The target is YajD, a putative HNH nuclease from Hymenobacter. The site is a largely helical surface with adjoining loops and strands, and the binder is a nanobody of 119 residues.

Target sequence: MPSLPKPVRRPWQPTPQKREYQQHAARSPEYGTARWQKARVAQLARQPCCAACTAVGRTTPATVADHIQPVRLGGDFWDPANHQSLCRPCHQRKSASERAQ

Starting nanobody: QVQLVESGGGLVQAGGSLRLSCAASGITISNSIVGWYRQAPGKERELVAGIYVGDDRIYYADSVKGRFTISRDNAKNTVYLQMNSLKPEDTAVYYCAAYRVSDLTKKYWGQGTQVTVSS

In silico complex, binder last:
């Protein structure tokens, strides 16, 4: 007698944690350090408004400490001269522009 | 090599209109923040209008709101300033300036174009 096919099973967790981690591995591990947390706080205190919004003539609170030259493109991670403050929308747009590079 | 070239300035009677152009090369304005500045004799240079070209966030100084309109044409890589209802107080050298979104530490300037508004 032919046997019935097995029931379809649920592919539950395609959890390629390696892929999710690899997306974040493009970021330097220094982002997770206490040293970075202090540098971020210092940058946002020094420049509390978004640099990009200021450049266009608007005043917007900043929430991101951003590397002016991205670290993956050779920017110095720790040099405060390579830090700036951005609001989230401006940081997202800058990041998109950098991915095209 | 980034170049910004202003044009469209001139002499106009009060109440008249002019349209300034800022033609860019070496920088793609769709990924830029562009501003129009002016400097009258003996005064500091001031931002009068700005545009974040990628999402069209726009700023106007209070002194020009309702009279000046900033716009862009990405295909021509050009930003414009339409100046209506001109006043003698608008007399200045007008400059365009730009930043790449990817590097806000480098501000590029044009050479300027004179706008003179007579009574």
């Amino acid at each position: 007698m032919p046997s019935l096919p097995k029931p379809v099973r649920r592919p539950w967790q395609p959890t390629p944690q390696k892929r999710e981690y690899q997306q974040h591995a493009a970021r330097s591990p220094e982002y997770g350090t206490a040293r970075w947390q202090k540098a971020r706080v210092a940058q946002l205190a020094r420049q509390p408004c978004c640099a990009a919004c200021t450049a266009v003539g608007r005043t917007t609170p900043a929430t991101v400490a951003d590397h002016i030259q991205p670290v993956r493109l050779g920017g110095d991670f720790w040099d405060p001269a390579n830090h700036q403050s951005l609001c989230r929308p401006c940081h997202q747009r800058k990041s998109a522009s950098e991915r095209a590079q | 090599q980034v170049q910004l070239v202003e044009s469209g300035g001139g002499l106009v009677q009060a109440g008249g209109s002019l349209r300034l152009s800022c033609a860019a090369s070496g920088i793609t304005i769709s990924n830029s923040i562009v501003g129009w500045y002016r400097q009258a004799p003996g005064k500091e240079r001031e931002l009068v209008a700005g545009i974040y070209v990628g999402d069209d966030r726009i700023y106007y100084a209070d002194s020009v709101k309702g009279r000046f309109t900033i716009s862009r044409d990405n295909a021509k890589n050009t930003v414009y300033l339409q100046m209506n209802s001109l006043k003698p107080e608008d007399t200045a050298v007008y400059y365009c300036a730009a930043y790449r979104v990817s590097d806000l530490t480098k501000k590029y300037w044009g050479q300027g174009t004179q706008v003179t508004v007579s009574s």

Numbering runs sequentially along each chain, without an antibody scheme. Every edit is in the binder, and each mutant is compared with the template, the best design so far. All structures and outcomes are computed, and none is confirmed by experiment.

## Mutant 1: position 57

With arginine 57 changed to tryptophan, predicted binding suffers badly. In the template, this CDR2 arginine lies against target Arg58, but the mutant has no reliable pose. A rigid double ring may fit poorly where a flexible chain sits.

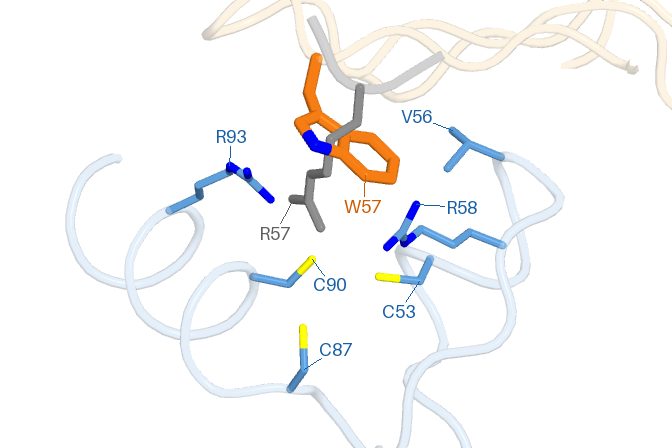
Arginine 57 to tryptophan near target Arg58 and Cys90, with the old side chain gray, the new one orange and target residues blue. These views use one predicted model apiece and draw its polar contacts as dashes; the discussion ignores those that don't recur across predictions.

## Mutant 2: positions 33 and 51

Once isoleucine 33 to valine and isoleucine 51 to methionine are introduced, the nanobody is predicted to bind far more weakly. Binder Ile33, in CDR1, covers target Ala52, Ala55 and Val56, while binder Ile51 only grazes that valine. No dependable complex emerges. Shortening residue 33 could loosen this hydrophobic packing, but either edit may be responsible.

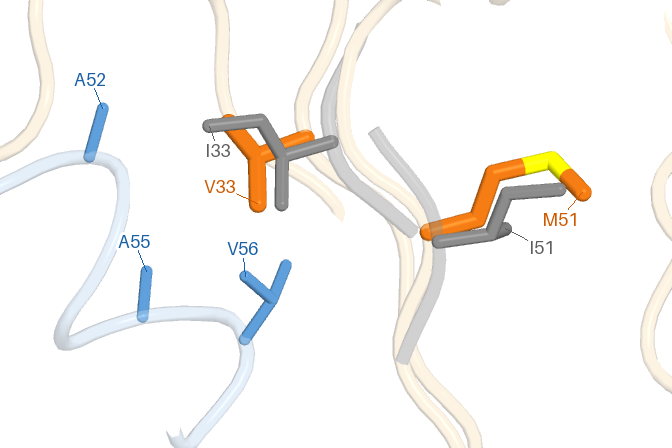
Isoleucine 33 to valine and isoleucine 51 to methionine, with target Ala52, Ala55 and Val56.

## Mutant 3: positions 50 and 105

The computed verdict on glycine 50 to lysine with threonine 105 to asparagine is much worsened binding. Binder Gly50 skims target Val56, and Thr105 in CDR3 rests on target Ile68. The mutant's placement is uncertain, and both edits bring more polar side chains toward hydrophobic partners.

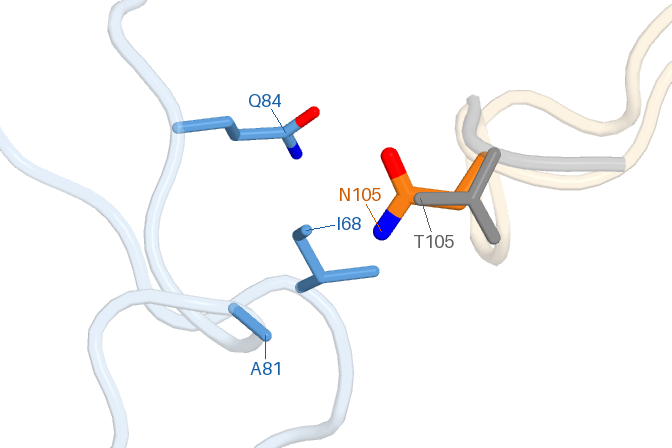
Threonine 105 to asparagine, overlaid on the template's pose, near target Ile68.

## Mutant 4: positions 58 and 59

Isoleucine 58 to proline with tyrosine 59 to glycine is a large predicted regression, with no settled pose. The backbone of binder Ile58 hydrogen bonds to target Arg58, and binder Tyr59 lies over target Gly57. Proline lacks an amide hydrogen and glycine has no ring, so both contacts are plausibly at risk.

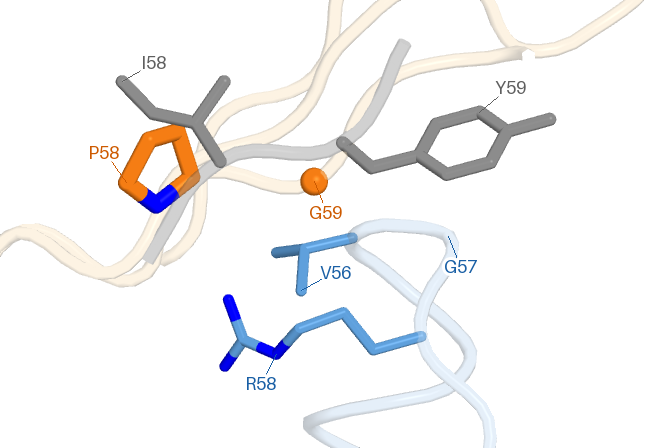
Isoleucine 58 to proline and tyrosine 59 to glycine, beside target Gly57 and Arg58.

## Mutant 5: positions 59 and 99

Against the template, the mutant with tyrosine 59 to glutamine and tyrosine 99 to methionine loses heavily on predicted affinity. The binder's two rings cover target Gly57 and Ala55, respectively. Flexible replacements may cover such small residues less well, but the pose is unreliable and the edits cannot be separated.

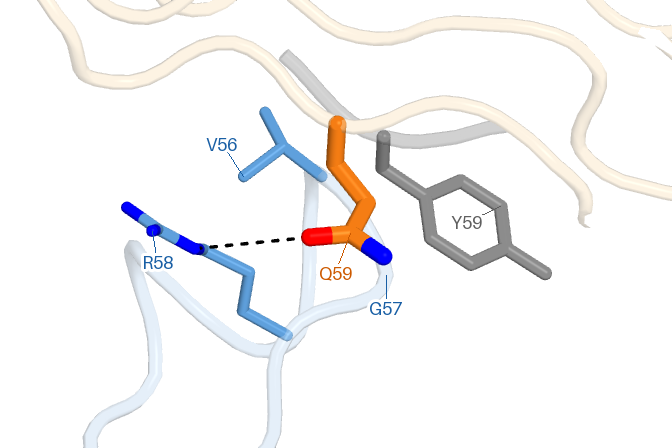
Tyrosine 59 to glutamine near target Val56, Gly57 and Arg58.

## Mutant 6: position 59

With tyrosine 59 changed to valine, modelled binding suffers greatly, and no clear docking remains. This isolates the position. Valine is hydrophobic but short, so target Gly57 probably needs the reach and flat face of a ring, which glycine and glutamine also lack.

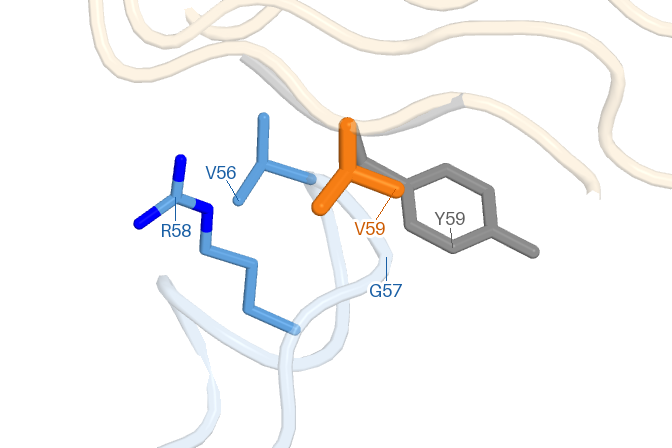
Tyrosine 59 to valine, overlaid on the template's pose, near target Gly57.

## Mutant 7: positions 32 and 102

Once serine 32 to alanine and serine 102 to threonine are introduced, the nanobody is predicted to bind far more tightly. Binder residue 32 has no lasting target contact in either form. Binder Ser102 only brushes target Ile68, Lys94 and Ser97, whereas Thr102 settles against Ser97, and binder Val101 stops packing on target Lys94.

Threonine's extra methyl may seat CDR3 better, although Ala32 could contribute indirectly. This mutant becomes the template.

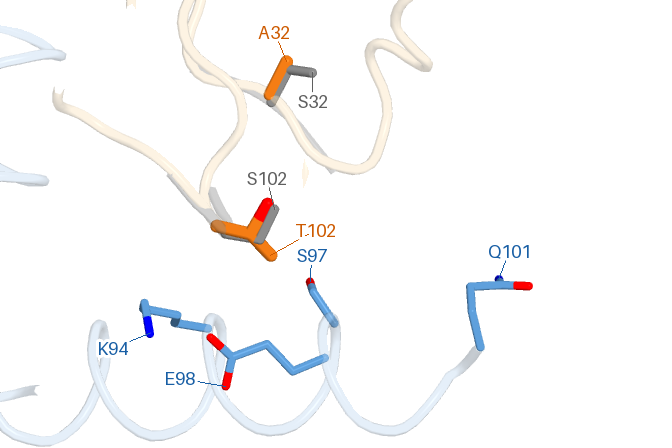
Serine 32 to alanine and serine 102 to threonine, with target Lys94 and Ser97.

## Mutant 8: position 31

For asparagine 31 to aspartate, the computed verdict is improved binding. A glancing contact with target Ser97 becomes a hydrogen bond. A carboxylate is a good acceptor for a serine hydroxyl, which may explain the gain. Binder Asp31 joins the template.

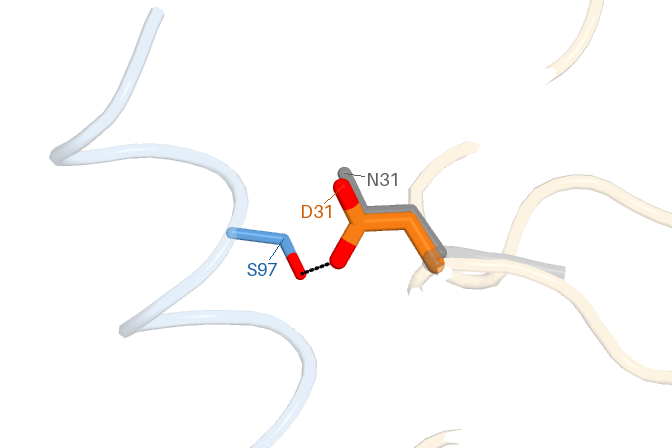
Asparagine 31 to aspartate beside target Ser97.

## Mutant 9: position 53

Valine 53 to alanine is a predicted regression from the template. Binder Val53 has no persistent target contact, and alanine just reaches target Arg93. The contacts do not explain the loss, though valine may support the shape of CDR2.

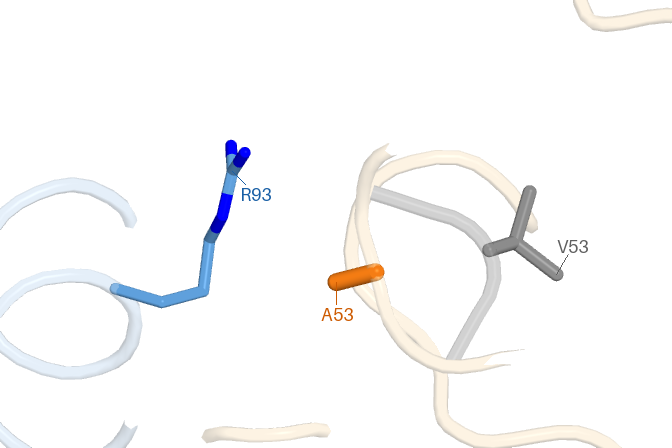
Valine 53 to alanine near target Arg93.

## Mutant 10: positions 33 and 58

Against the template, isoleucine 33 to valine with isoleucine 58 to glutamate loses by a wide margin on predicted affinity. The original residues pack on target Ala52, Ala55 and Val56 and hydrogen bond through the backbone to target Arg58, respectively. The mutant cannot be placed reliably, so adding an acid near that arginine does not rescue Val33 and may itself do harm.

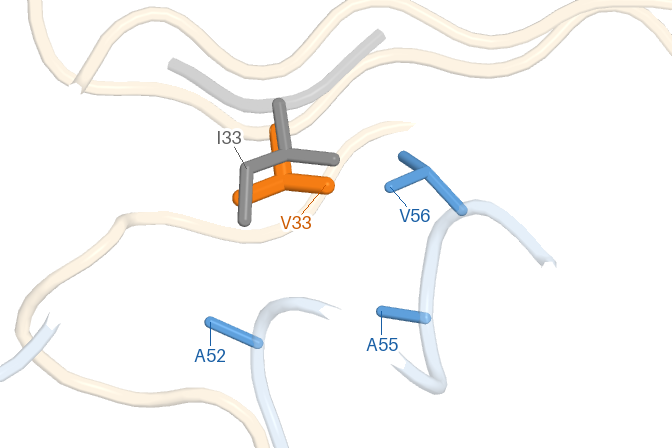
Isoleucine 33 to valine facing target Ala52, Ala55 and Val56.

## Mutant 11: position 58

When isoleucine 58 becomes histidine, predicted binding suffers severely. The backbone hydrogen bond to target Arg58 survives, so that contact cannot account for the result. Isoleucine's hydrophobic, branched side chain may help hold this part of the binder in shape.

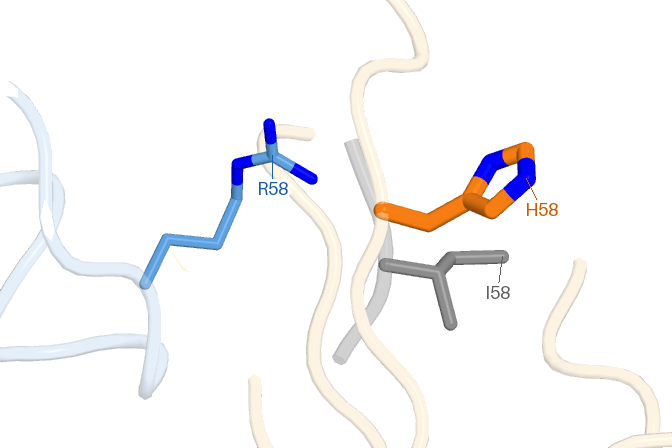
Isoleucine 58 to histidine beside target Arg58.

## Mutant 12: position 103

Once aspartate 103 to glutamate is introduced, the nanobody is expected to bind much more weakly. Binder Asp103 lightly touches target Ile68. Glutamate holds no steady contact, and binder Thr105 loses its packing on the same isoleucine. Charge is conserved, so the extra length probably disturbs CDR3.

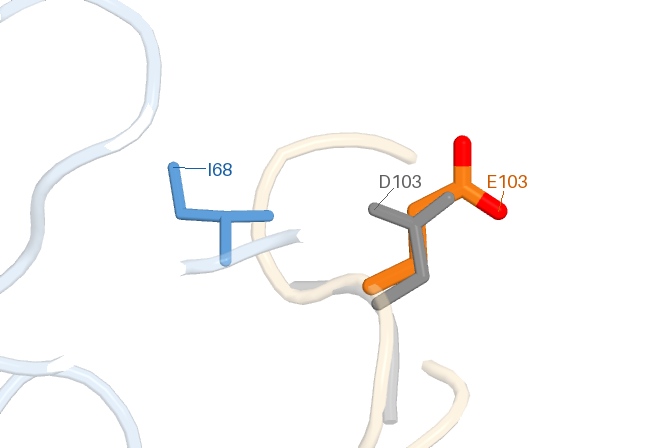
Aspartate 103 to glutamate near target Ile68.

## Mutant 13: position 50

The modelled verdict on glycine 50 to proline is greatly worsened binding. The faint contact with target Val56 gives way to an uncertain pose. As with lysine, there may be too little room for a side chain, and proline also restricts the backbone.

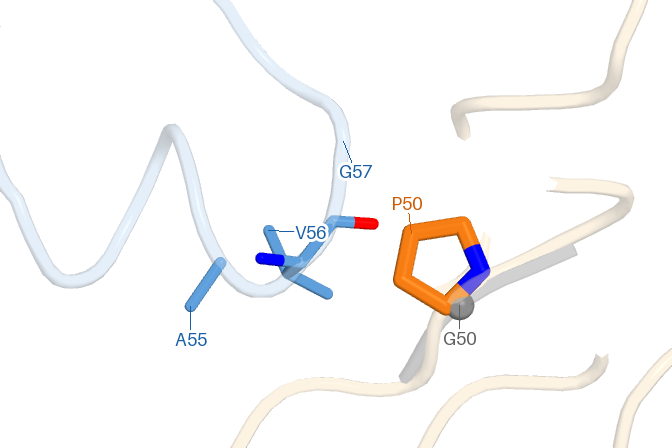
Glycine 50 to proline, overlaid on the template's pose, near target Val56.

## Mutant 14: positions 33 and 104

Isoleucine 33 to proline with leucine 104 to phenylalanine is a steep predicted regression. Binder Leu104 sits on target Ala51 and Ala52, adjoining the patch under binder Ile33. No trustworthy pose results. Both edits reshape the cover over one helix, and their effects cannot be told apart.

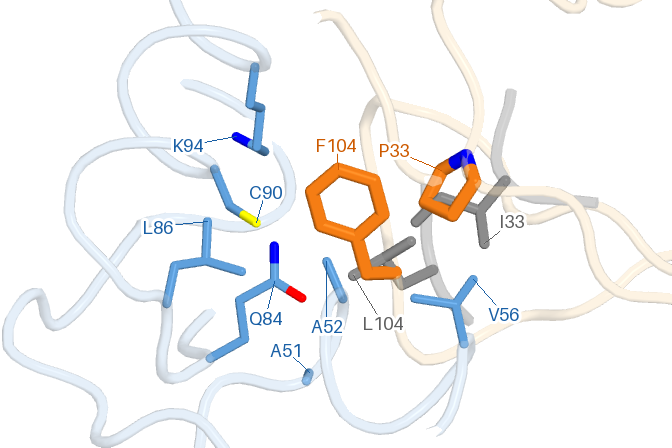
Isoleucine 33 to proline and leucine 104 to phenylalanine, with target Ala51, Ala52 and Val56.

## Mutant 15: positions 50 and 103

Against the template, glycine 50 to tyrosine with aspartate 103 to asparagine loses badly on computed affinity. The original residues graze target Val56 and Ile68, respectively, and the mutant finds no convincing placement. Crowding at binder position 50 would fit the earlier mutants, but removing the charge at 103 may also matter.

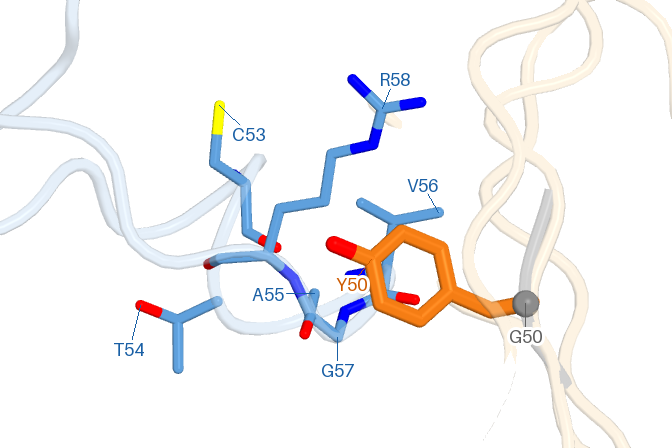
Glycine 50 to tyrosine, overlaid on the template's pose, near target Ala55, Val56 and Gly57.

## Mutant 16: positions 54 and 101

With glycine 54 to alanine and valine 101 to isoleucine, predicted binding improves. Binder Ala54 only brushes target Arg93, giving up glycine's backbone hydrogen bond. Binder Val101 grazes target Lys94 and Ser97, whereas the longer Ile101 packs against Arg93 and Ser97.

Elsewhere, binder Tyr52 and Tyr59 both gain packing on target Val56, and binder Asp31 loses its hydrogen bond to target Ser97. Fuller packing seems to outweigh the lost bonds, though neither edit is tested alone. Both enter the template.

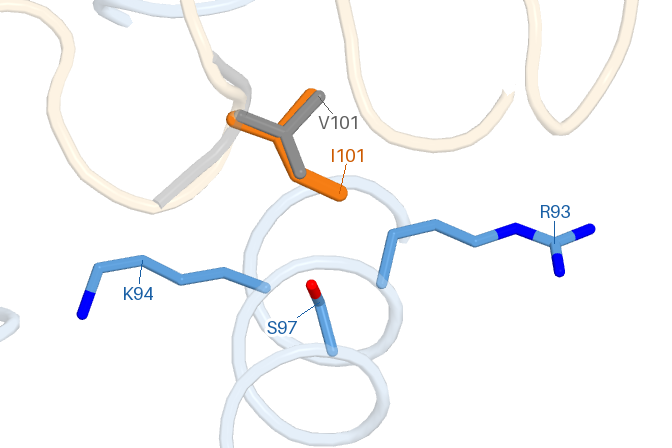
Valine 101 to isoleucine near target Arg93, Lys94 and Ser97.

## Mutant 17: positions 33 and 57

Once isoleucine 33 to proline and arginine 57 to alanine are introduced, the nanobody is predicted to be a far weaker binder. Binder Ala57 still meets target Arg58, but Pro33 only skims target Ala52 and Val56. Binder Ile58 loses its backbone hydrogen bond, and Tyr59 leaves target Val56.

Binder Tyr52 shifts from target Arg93 to Cys53, Leu47 reaches target Val56, and Asp31 forms a salt bridge with target Arg93. These gains apparently cannot repay the losses.

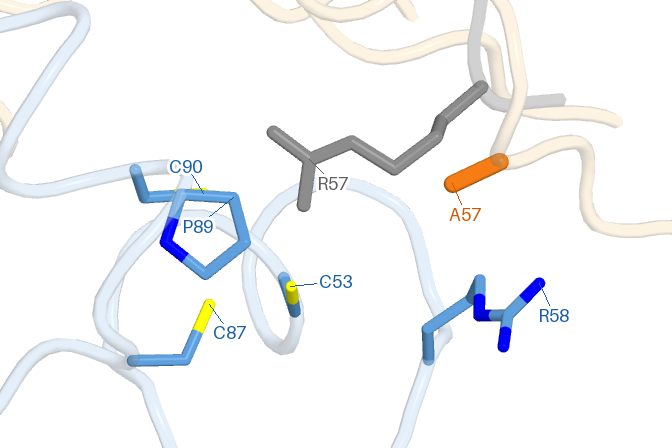
Arginine 57 to alanine near target Cys53, Arg58 and Cys90.

## Mutant 18: positions 53 and 58

For valine 53 to alanine with isoleucine 58 to threonine, the computed verdict is much worsened binding. Binder Ala53 again brushes target Arg93, while Thr58 trades the backbone hydrogen bond for slight contact with target Arg58. Binder Ile33 loses target Ala55, and Ile101 loses target Ser97.

Binder Asp31, Leu47 and Tyr52 change partners as in mutant 17, suggesting a similar, less favorable seating. Ala53 alone costs less on an earlier template, so Thr58 probably adds to the loss.

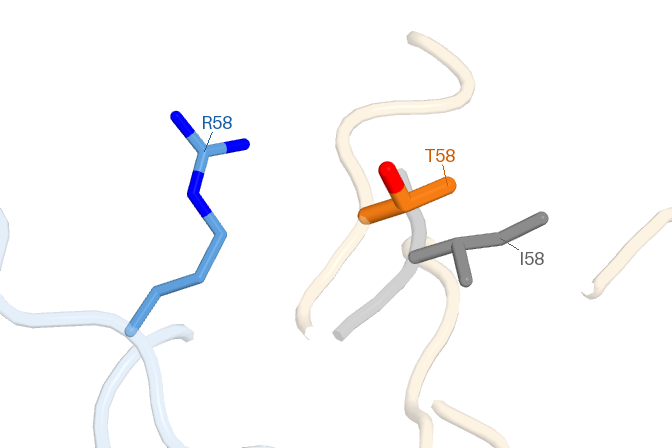
Isoleucine 58 to threonine beside target Arg58.

## What the target wants

The best design is mutant 16, with a confidently modelled interface and far better predicted binding than the start. It carries the edits to Asp31, Ala32, Ala54, Ile101 and Thr102.

Final nanobody: QVQLVESGGGLVQAGGSLRLSCAASGITISDAIVGWYRQAPGKERELVAGIYVADDRIYYADSVKGRFTISRDNAKNTVYLQMNSLKPEDTAVYYCAAYRITDLTKKYWGQGTQVTVSS

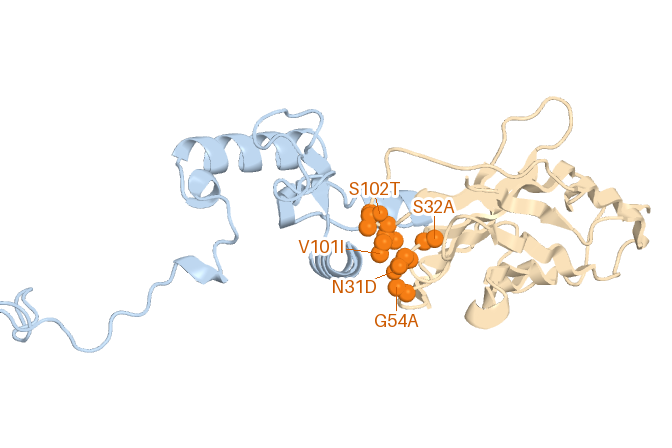
The final complex, with the target pale blue, the binder pale orange and side chains that differ from the start as orange spheres.

The predictions favor close hydrophobic cover over target Ala51, Ala52, Ala55 and Val56, supplied by binder Ile33, Tyr99 and Leu104, although these are only edited in pairs. They favor a ring at binder position 59 over target Val56 and Gly57, and isoleucine at 58 with its backbone bonded to target Arg58, against which binder Arg57 also rests. Target Arg93 is met by the ring of binder Tyr52 and a salt bridge from Asp55, neither tested by an edit.

In CDR3, the favored designs place modestly larger, branched side chains, Ile101 and Thr102, against target Ser97, and keep Thr105 on target Ile68. The predictions argue against replacing binder Gly50, shrinking Val53, putting tryptophan at 57 or lengthening Asp103. They also warn against accepting a new salt bridge at the expense of the established packing.